# Meeting a lysine-studded edge: nanobody variants against butyrate kinase

How does a binder hold a surface that is greasy and charged at once? The target is butyrate kinase from Clostridia, and the site pairs a strand, V51 to R55, with a helix carrying I63, Q64, L65, W67, K68 and F69. Oily side chains sit among lysines, and the loop before the strand adds K48, E49 and K50. A binder has to cover the grease, satisfy the polar backbone and avoid stranding charge.

Target sequence: MKILVMNCGSSSLKYQLLDMENNKVLAKGLAERIGISDSLLTHQAEGKEKVKIQRDMKITEAIQLVWKFSG

The binder is a nanobody, whose loops CDR1, CDR2 and CDR3 do most of the recognition. Residues are counted sequentially along each chain, not by an antibody scheme.

Starting nanobody: QVQLQESGGGLVQAGGSLRLSCAASAALSRFDGVGWYRQAPGKERAAAAAAFRGAKNAAADSVKGRFTISRDNAKNTVYLQMNSLKPEDTAVYYCAASRPGSYYWDYWGQGTQVTVSS

In the starting model, CDR2 lies near the strand, with F52 reaching across to the helix, while CDR3 runs along the helix. Each variant below is compared with the incumbent, the best design so far. All structures and binding outcomes here are computed from modeled complexes, not measured.

## R53K

Does CDR2 care which positive side chain it carries at position 53? By the model, R53K is about as likely to bind as the incumbent, which stays in place. R53 makes a hydrogen bond to the target's R55 through its backbone; K53 only grazes that residue. Lysine keeps the positive charge, which may be why so little changes.

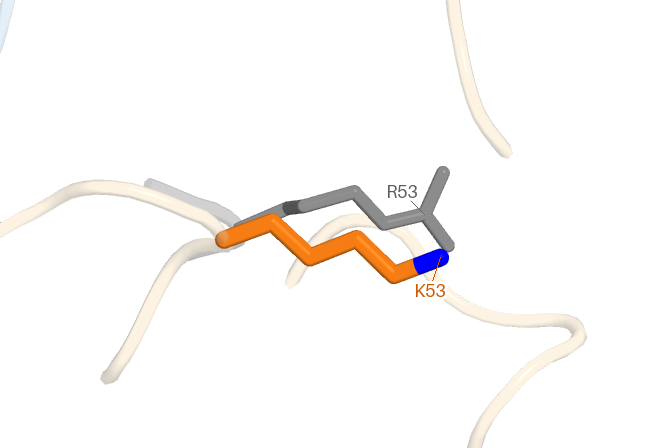
Close-up of the binder's R53K, with the old side chain in gray and the new one in orange; target residues would be blue, but none is close enough to be drawn. In every panel, a dashed line is a polar contact in that particular model; the discussion ignores those that don't recur across predictions.

## Y104E

Can an acid in CDR3 exploit the target's K68? Predicted binding for Y104E is level with the incumbent, so the substitution is not kept. Y104 hydrogen-bonds to K68 through its backbone, whereas E104 makes only slight contact with it. Opposite charges should attract, but the modelled contacts show no salt bridge here.

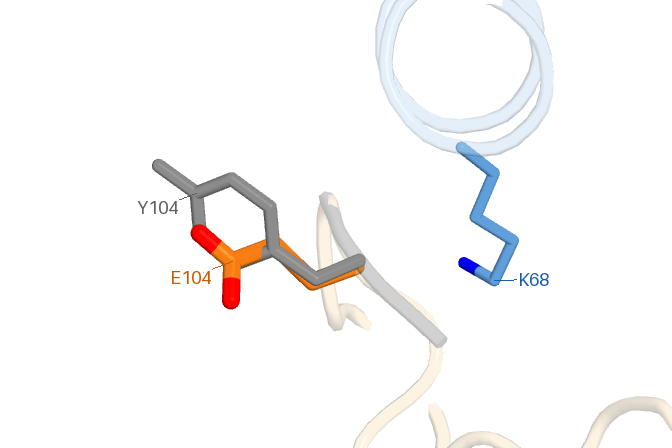
Close-up of the binder's Y104E beside the target's K68.

## Y104W

What if the same position takes a larger aromatic ring instead? Y104W comes out behind in the prediction, and the incumbent remains. The backbone hydrogen bond from Y104 to K68 is the contact at stake, but the model cannot place the variant reliably, so its new contacts are unknown. Tryptophan's extra bulk may be the difficulty.

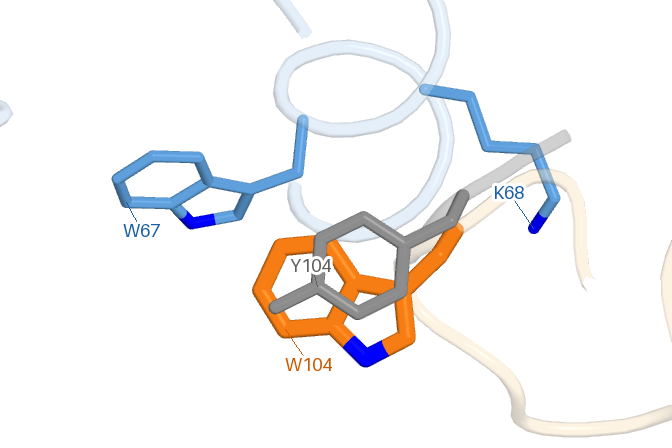
Close-up of the binder's Y104W, with the target's W67 and K68.

## F52Y/G101S/Y103Q

How does the interface take three substitutions at once, one in CDR2 and two in CDR3? Predicted binding is weaker for F52Y/G101S/Y103Q, and the incumbent stands. F52 rests against the target's I53, L65, K68 and F69; G101 gives a backbone hydrogen bond to Q64; Y103 covers I63, Q64 and W67 and pairs with K68 backbone to backbone. Two of the three changes add polarity to aromatic contact points, a plausible drawback, but the trial cannot say which one matters.

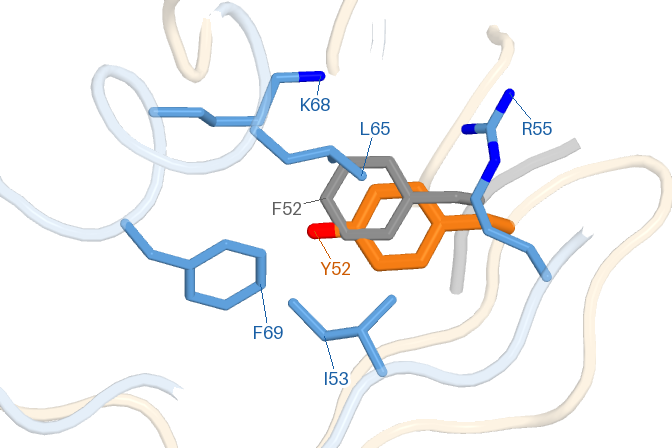
Close-up of the binder's F52Y, with the target's I53, R55, L65, K68 and F69.

## A58Q/S98A

Would a longer polar side chain in CDR2 make up for a hydroxyl removed from CDR3? By the model, A58Q/S98A is less likely to bind, and neither substitution is carried forward. A58 lightly touches V51, K52 and I53 on the target strand, while S98 hydrogen-bonds to K68 and sits against it. Alanine cannot replace the hydrogen bond of serine's side chain, though the pair leaves the blame unassigned.

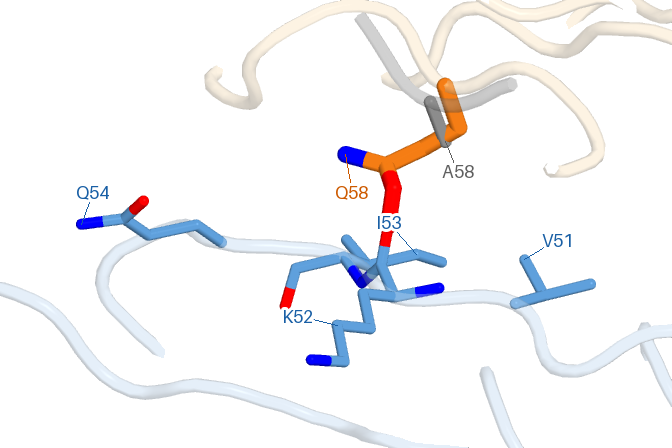
Close-up of the binder's A58Q, with the target's V51, K52, I53 and Q54.

## A58D/S102Y

Does a negative charge at position 58 suit a strand with lysines, if CDR3 also gains a tyrosine? A58D/S102Y falls behind in the prediction, leaving the incumbent unchanged. A58 has only light contact with V51, K52 and I53, and S102 offers K68 a backbone hydrogen bond. With no dependable placement for the variant, the contacts don't explain the result or separate the two changes.

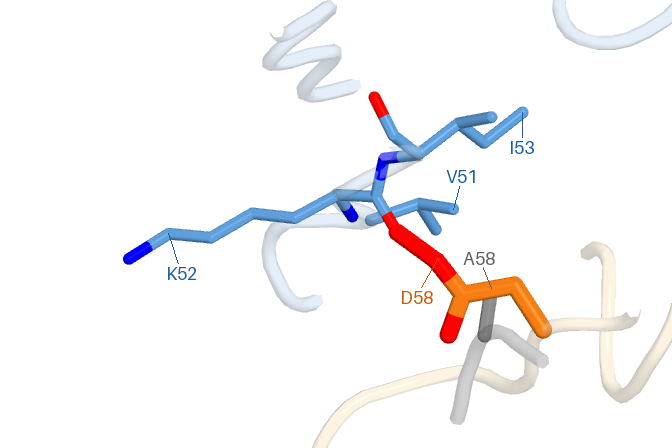
Close-up of the binder's A58D, with the target's V51, K52 and I53.

## A55G/R99L

What follows from trimming CDR2 to glycine while swapping a CDR3 arginine for leucine? Predicted binding is stronger with A55G/R99L, and this variant becomes the incumbent. A55 sits against the target's R55; G55 has no lasting contact, and position 99 has none before or after. Elsewhere, backbone pairing shifts: K56 gives up its bond with Q54, N57 takes it over, and A59 and D61 pair with K52 and K50. The smaller residue may let the loop settle closer to the strand, but R99L could also contribute.

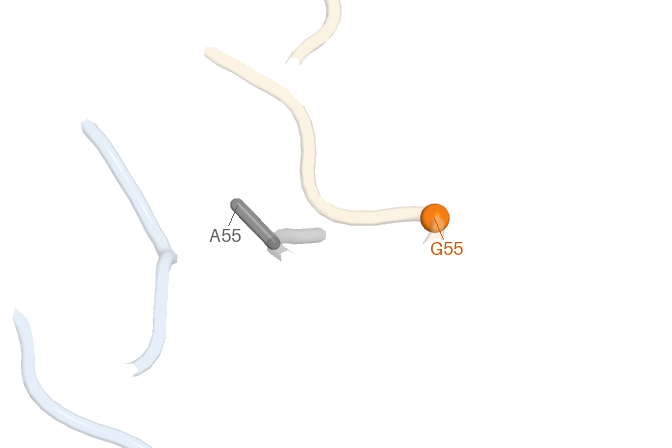
Close-up of the binder's A55G, the old binder laid onto the new pose, with no target residue close enough to be drawn.

## A58M

Could a long, oily side chain gain more from the strand at position 58? A58M is much less likely to bind, by the model, and is dropped. In the new incumbent, A58 sits against the target's I53. Methionine could in principle add greasy contact, but it brings bulk without a hydrogen-bonding group, which may suit this polar strand edge poorly. Its own contacts cannot be read with confidence.

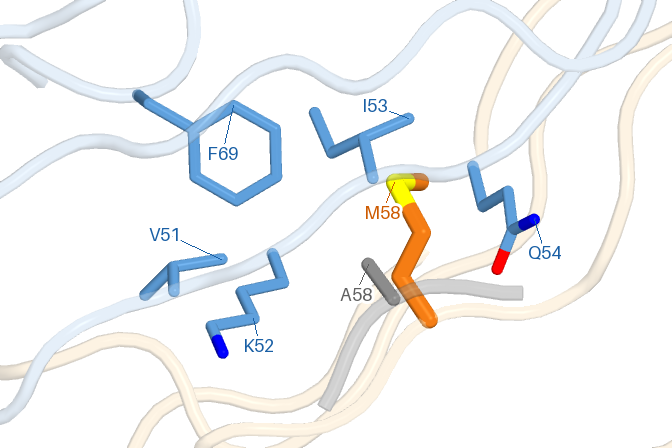
Close-up of the binder's A58M, with the target's V51, K52, I53, Q54 and F69.

## R53K, on the new incumbent

Does the arginine-to-lysine swap behave differently now that the loop has shifted? Again, R53K brings no real change in predicted binding, and the incumbent is retained. R53 has no lasting contact in this model, and K53 merely brushes R55. The bond to Q54 passes from N57 back to K56, an apparently even trade. As before, the preserved charge fits the flat result.

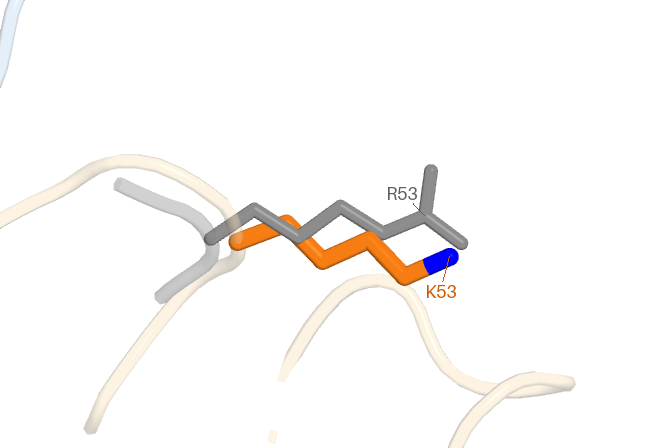
Close-up of the binder's R53K in the newer design, with no target residue close enough to be drawn.

## R30S/R53K/A58M

Can changes at R30 in CDR1 and R53 in CDR2 alter how methionine fares at position 58? R30S/R53K/A58M comes out far behind in the prediction, so nothing is carried forward. Neither arginine has a steady target contact, while A58 touches I53. A58M alone does similarly badly on this background and R53K alone is neutral, so methionine is the likelier burden, though R30S is never tested by itself.

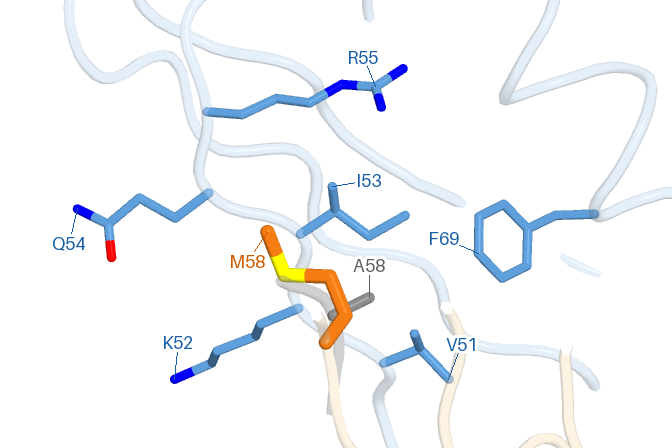
Close-up of the binder's A58M in the triple variant, with the target's V51, K52, I53, Q54, R55 and F69.

## S98A

How much rests on one small hydroxyl in CDR3? Predicted binding is far weaker for S98A, and the incumbent keeps its serine. S98 hydrogen-bonds to the target's K68. Alanine is nearly the same size but has no polar group at its tip, so the lost hydrogen bond is a reasonable suspect, even though the variant's pose is uncertain.

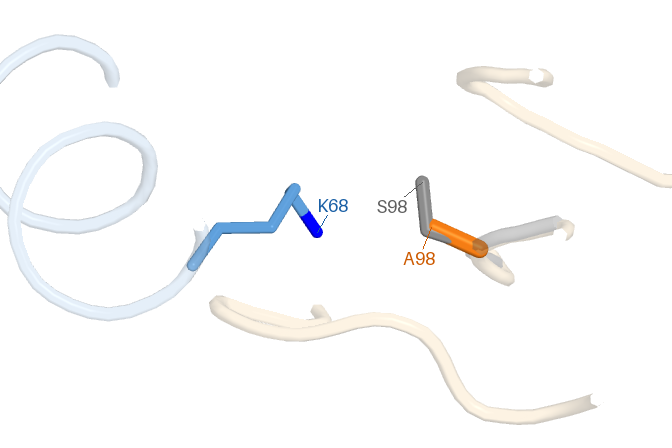
Close-up of the binder's S98A, laid onto the earlier design's pose, with the target's K68.

## F52W

If phenylalanine covers the greasy patch, does the larger tryptophan cover it better? F52W is less likely to bind, by the model, and F52 stays. The phenylalanine lies against R55, L65, K68 and F69, bridging strand and helix. Tryptophan is also aromatic, so size may be the problem, but the model finds no trustworthy position from which to check.

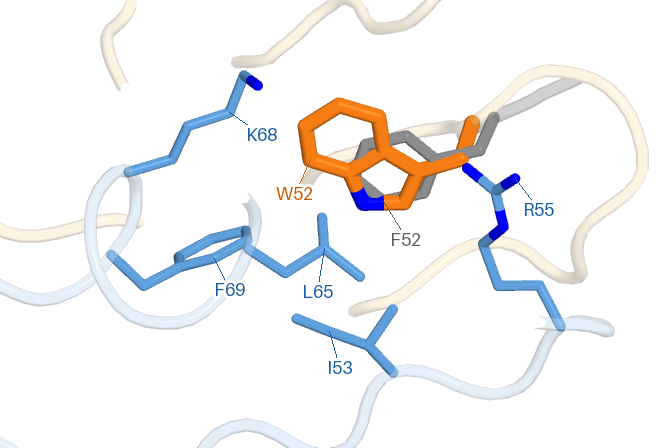
Close-up of the binder's F52W, with the target's I53, R55, L65, K68 and F69.

## A50D

Is there room for a charge at position 50, where CDR2 begins? A50D lags far behind in the prediction and is rejected. A50 just touches the target's F69. Putting a negative charge beside that oily ring may cost more than it returns, although the variant's contacts remain unresolved.

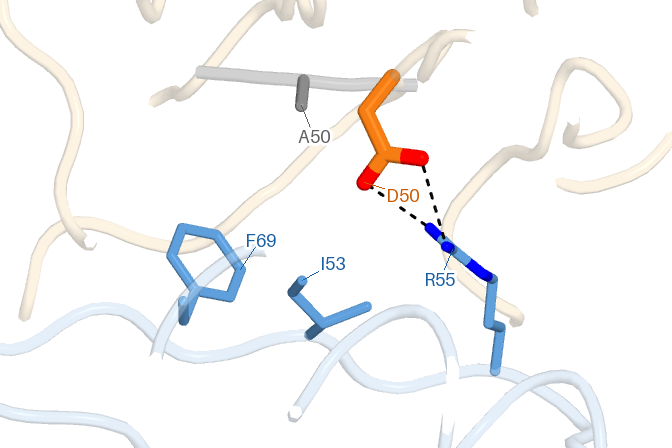
Close-up of the binder's A50D, with the target's I53, R55 and F69.

## S102E/Y103E

Might two neighboring acids in CDR3 draw in K68? Predicted binding drops sharply with S102E/Y103E, and the incumbent holds. S102 gives K68 a backbone hydrogen bond; Y103 pairs with K68 through its backbone and covers I63, Q64 and W67. Glutamate has no aromatic surface to set against W67, a likely cost, but the two substitutions are not separated.

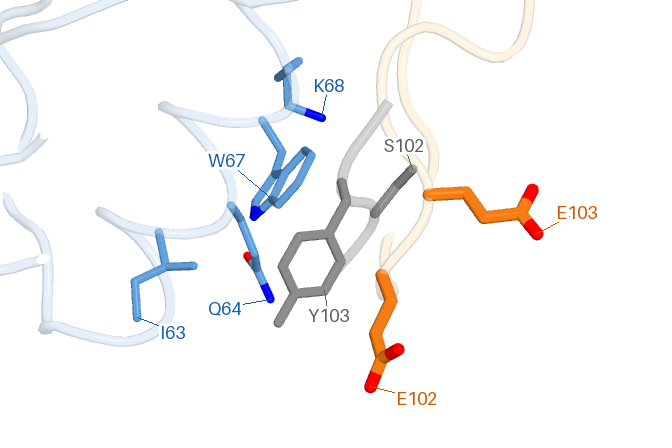
Close-up of the binder's S102E/Y103E, laid onto the earlier design's pose, with the target's I63, Q64, W67 and K68.

## A58T

What does a compact side chain with a hydroxyl do at position 58? A58T comes out far ahead in the prediction and becomes the incumbent. A58 rests on I53, while T58 uses its side chain to hydrogen-bond to the backbone of the target's K52. That new polar contact probably helps. The surroundings change too: R53 and K56 gain backbone bonds to R55 and Q54, while R38's salt bridge with E49 and the backbone bonds of N57 and A59 disappear.

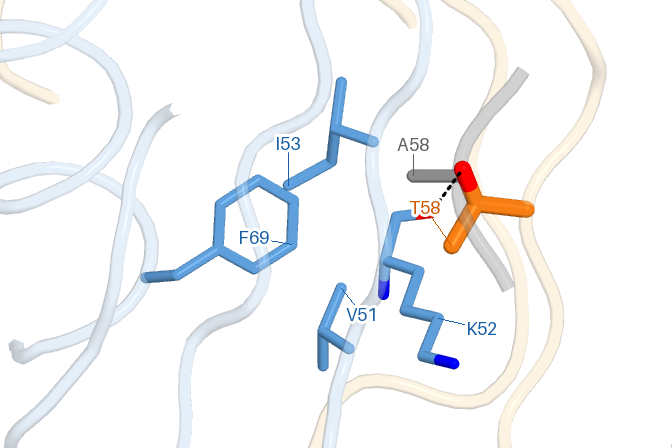
Close-up of the binder's A58T, with the target's V51, K52, I53 and F69.

## Y103V

Can a smaller greasy residue stand in for the CDR3 tyrosine? Predicted binding is much weaker with Y103V, so the tyrosine is retained. V103 keeps the backbone pairing with K68 and still meets Q64 and W67, but no longer reaches I63. Since the backbone bond survives, the loss of aromatic surface is a plausible cause.

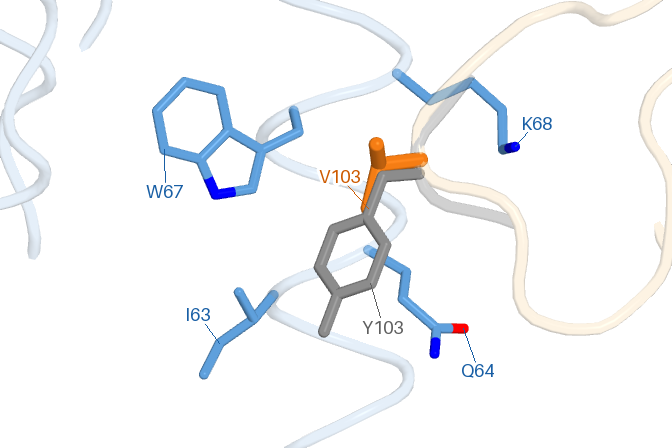
Close-up of the binder's Y103V, with the target's I63, Q64, W67 and K68.

## T58Y/G101A/Y104M

Can position 58 take a big side chain that also carries a hydroxyl, alongside two CDR3 changes? T58Y/G101A/Y104M is more likely to bind, by the model, and replaces the incumbent. T58's bond to the backbone of K52 gives way to one from Y58's side chain to the backbone of K50, and the ring covers V51, K52 and I53. A101 and M104 keep the backbone bonds to Q64 and K68. Y58's wider contact may help, but the three changes arrive together. One blemish appears: binder D61 now sits near the like-charged E49.

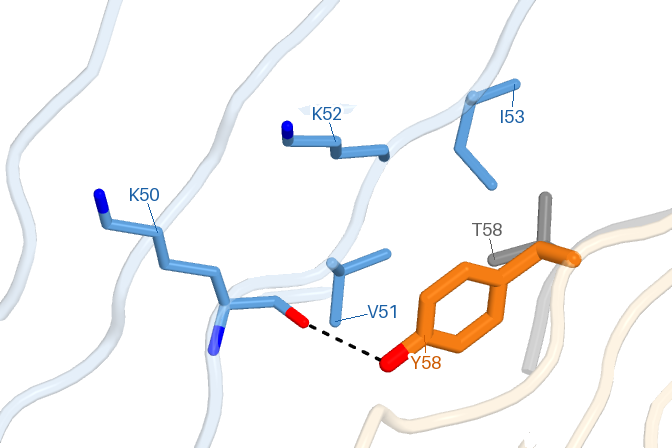
Close-up of the binder's T58Y, with the target's K50, V51, K52 and I53.

## G55Q

Does the glycine in CDR2 leave space for a longer polar side chain? G55Q comes out far behind in the prediction, and the incumbent survives. G55 barely meets the target's Q54 and R55. Glutamine's bulk may not fit so close to the strand, though its placement is unclear.

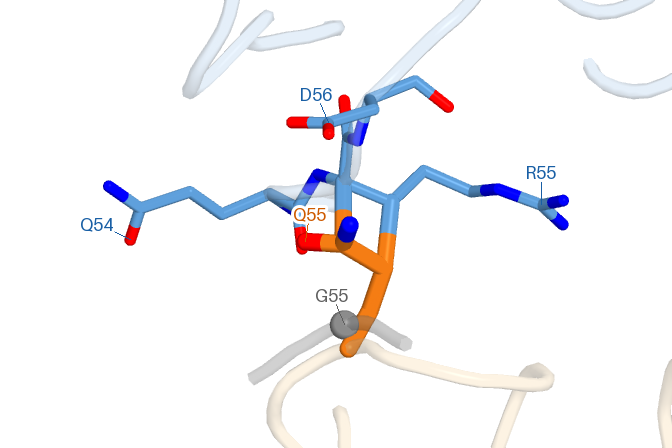
Close-up of the binder's G55Q, with the target's Q54, R55 and D56.

## The design that remains

The best design overall carries A55G/A58Y/R99L/G101A/Y104M relative to the start, and its predicted binding is far stronger.

Final nanobody: QVQLQESGGGLVQAGGSLRLSCAASAALSRFDGVGWYRQAPGKERAAAAAAFRGGKNYAADSVKGRFTISRDNAKNTVYLQMNSLKPEDTAVYYCAASLPASYMWDYWGQGTQVTVSS

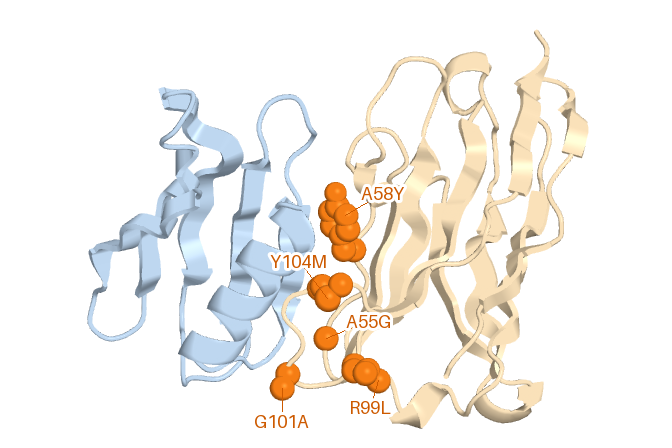
The whole final complex, with the target in pale blue, the binder in pale orange and the side chains that differ from the start as orange spheres.

## What this target wants from a binder

The predictions favor a binder that treats the strand and the helix differently. Along the strand, position 58 wants a side chain that can hydrogen-bond to the target's backbone: threonine does this alone, and tyrosine adds broad contact, though it was tested only in company. Methionine, bulky but without that ability, fares badly. Position 55 seems to want to stay small, and position 53 accepts arginine or lysine.

Across the greasy patch, F52 is best left as phenylalanine, and A50 should not become an acid. On the helix, Y103 looks valuable for its aromatic surface over W67, and S98 for its hydrogen bond to K68. Position 104 tolerates glutamate and, in combination, methionine, but not tryptophan. The backbone bonds from 101, 102 and 104 suggest preserving the shape of CDR3.

The things to avoid are acids placed against oily residues in the hope of reaching a lysine, and bulk added without a matching contact. The effects of R99L, G101A and Y104M remain unseparated, and D61 near E49 is a loose end worth testing.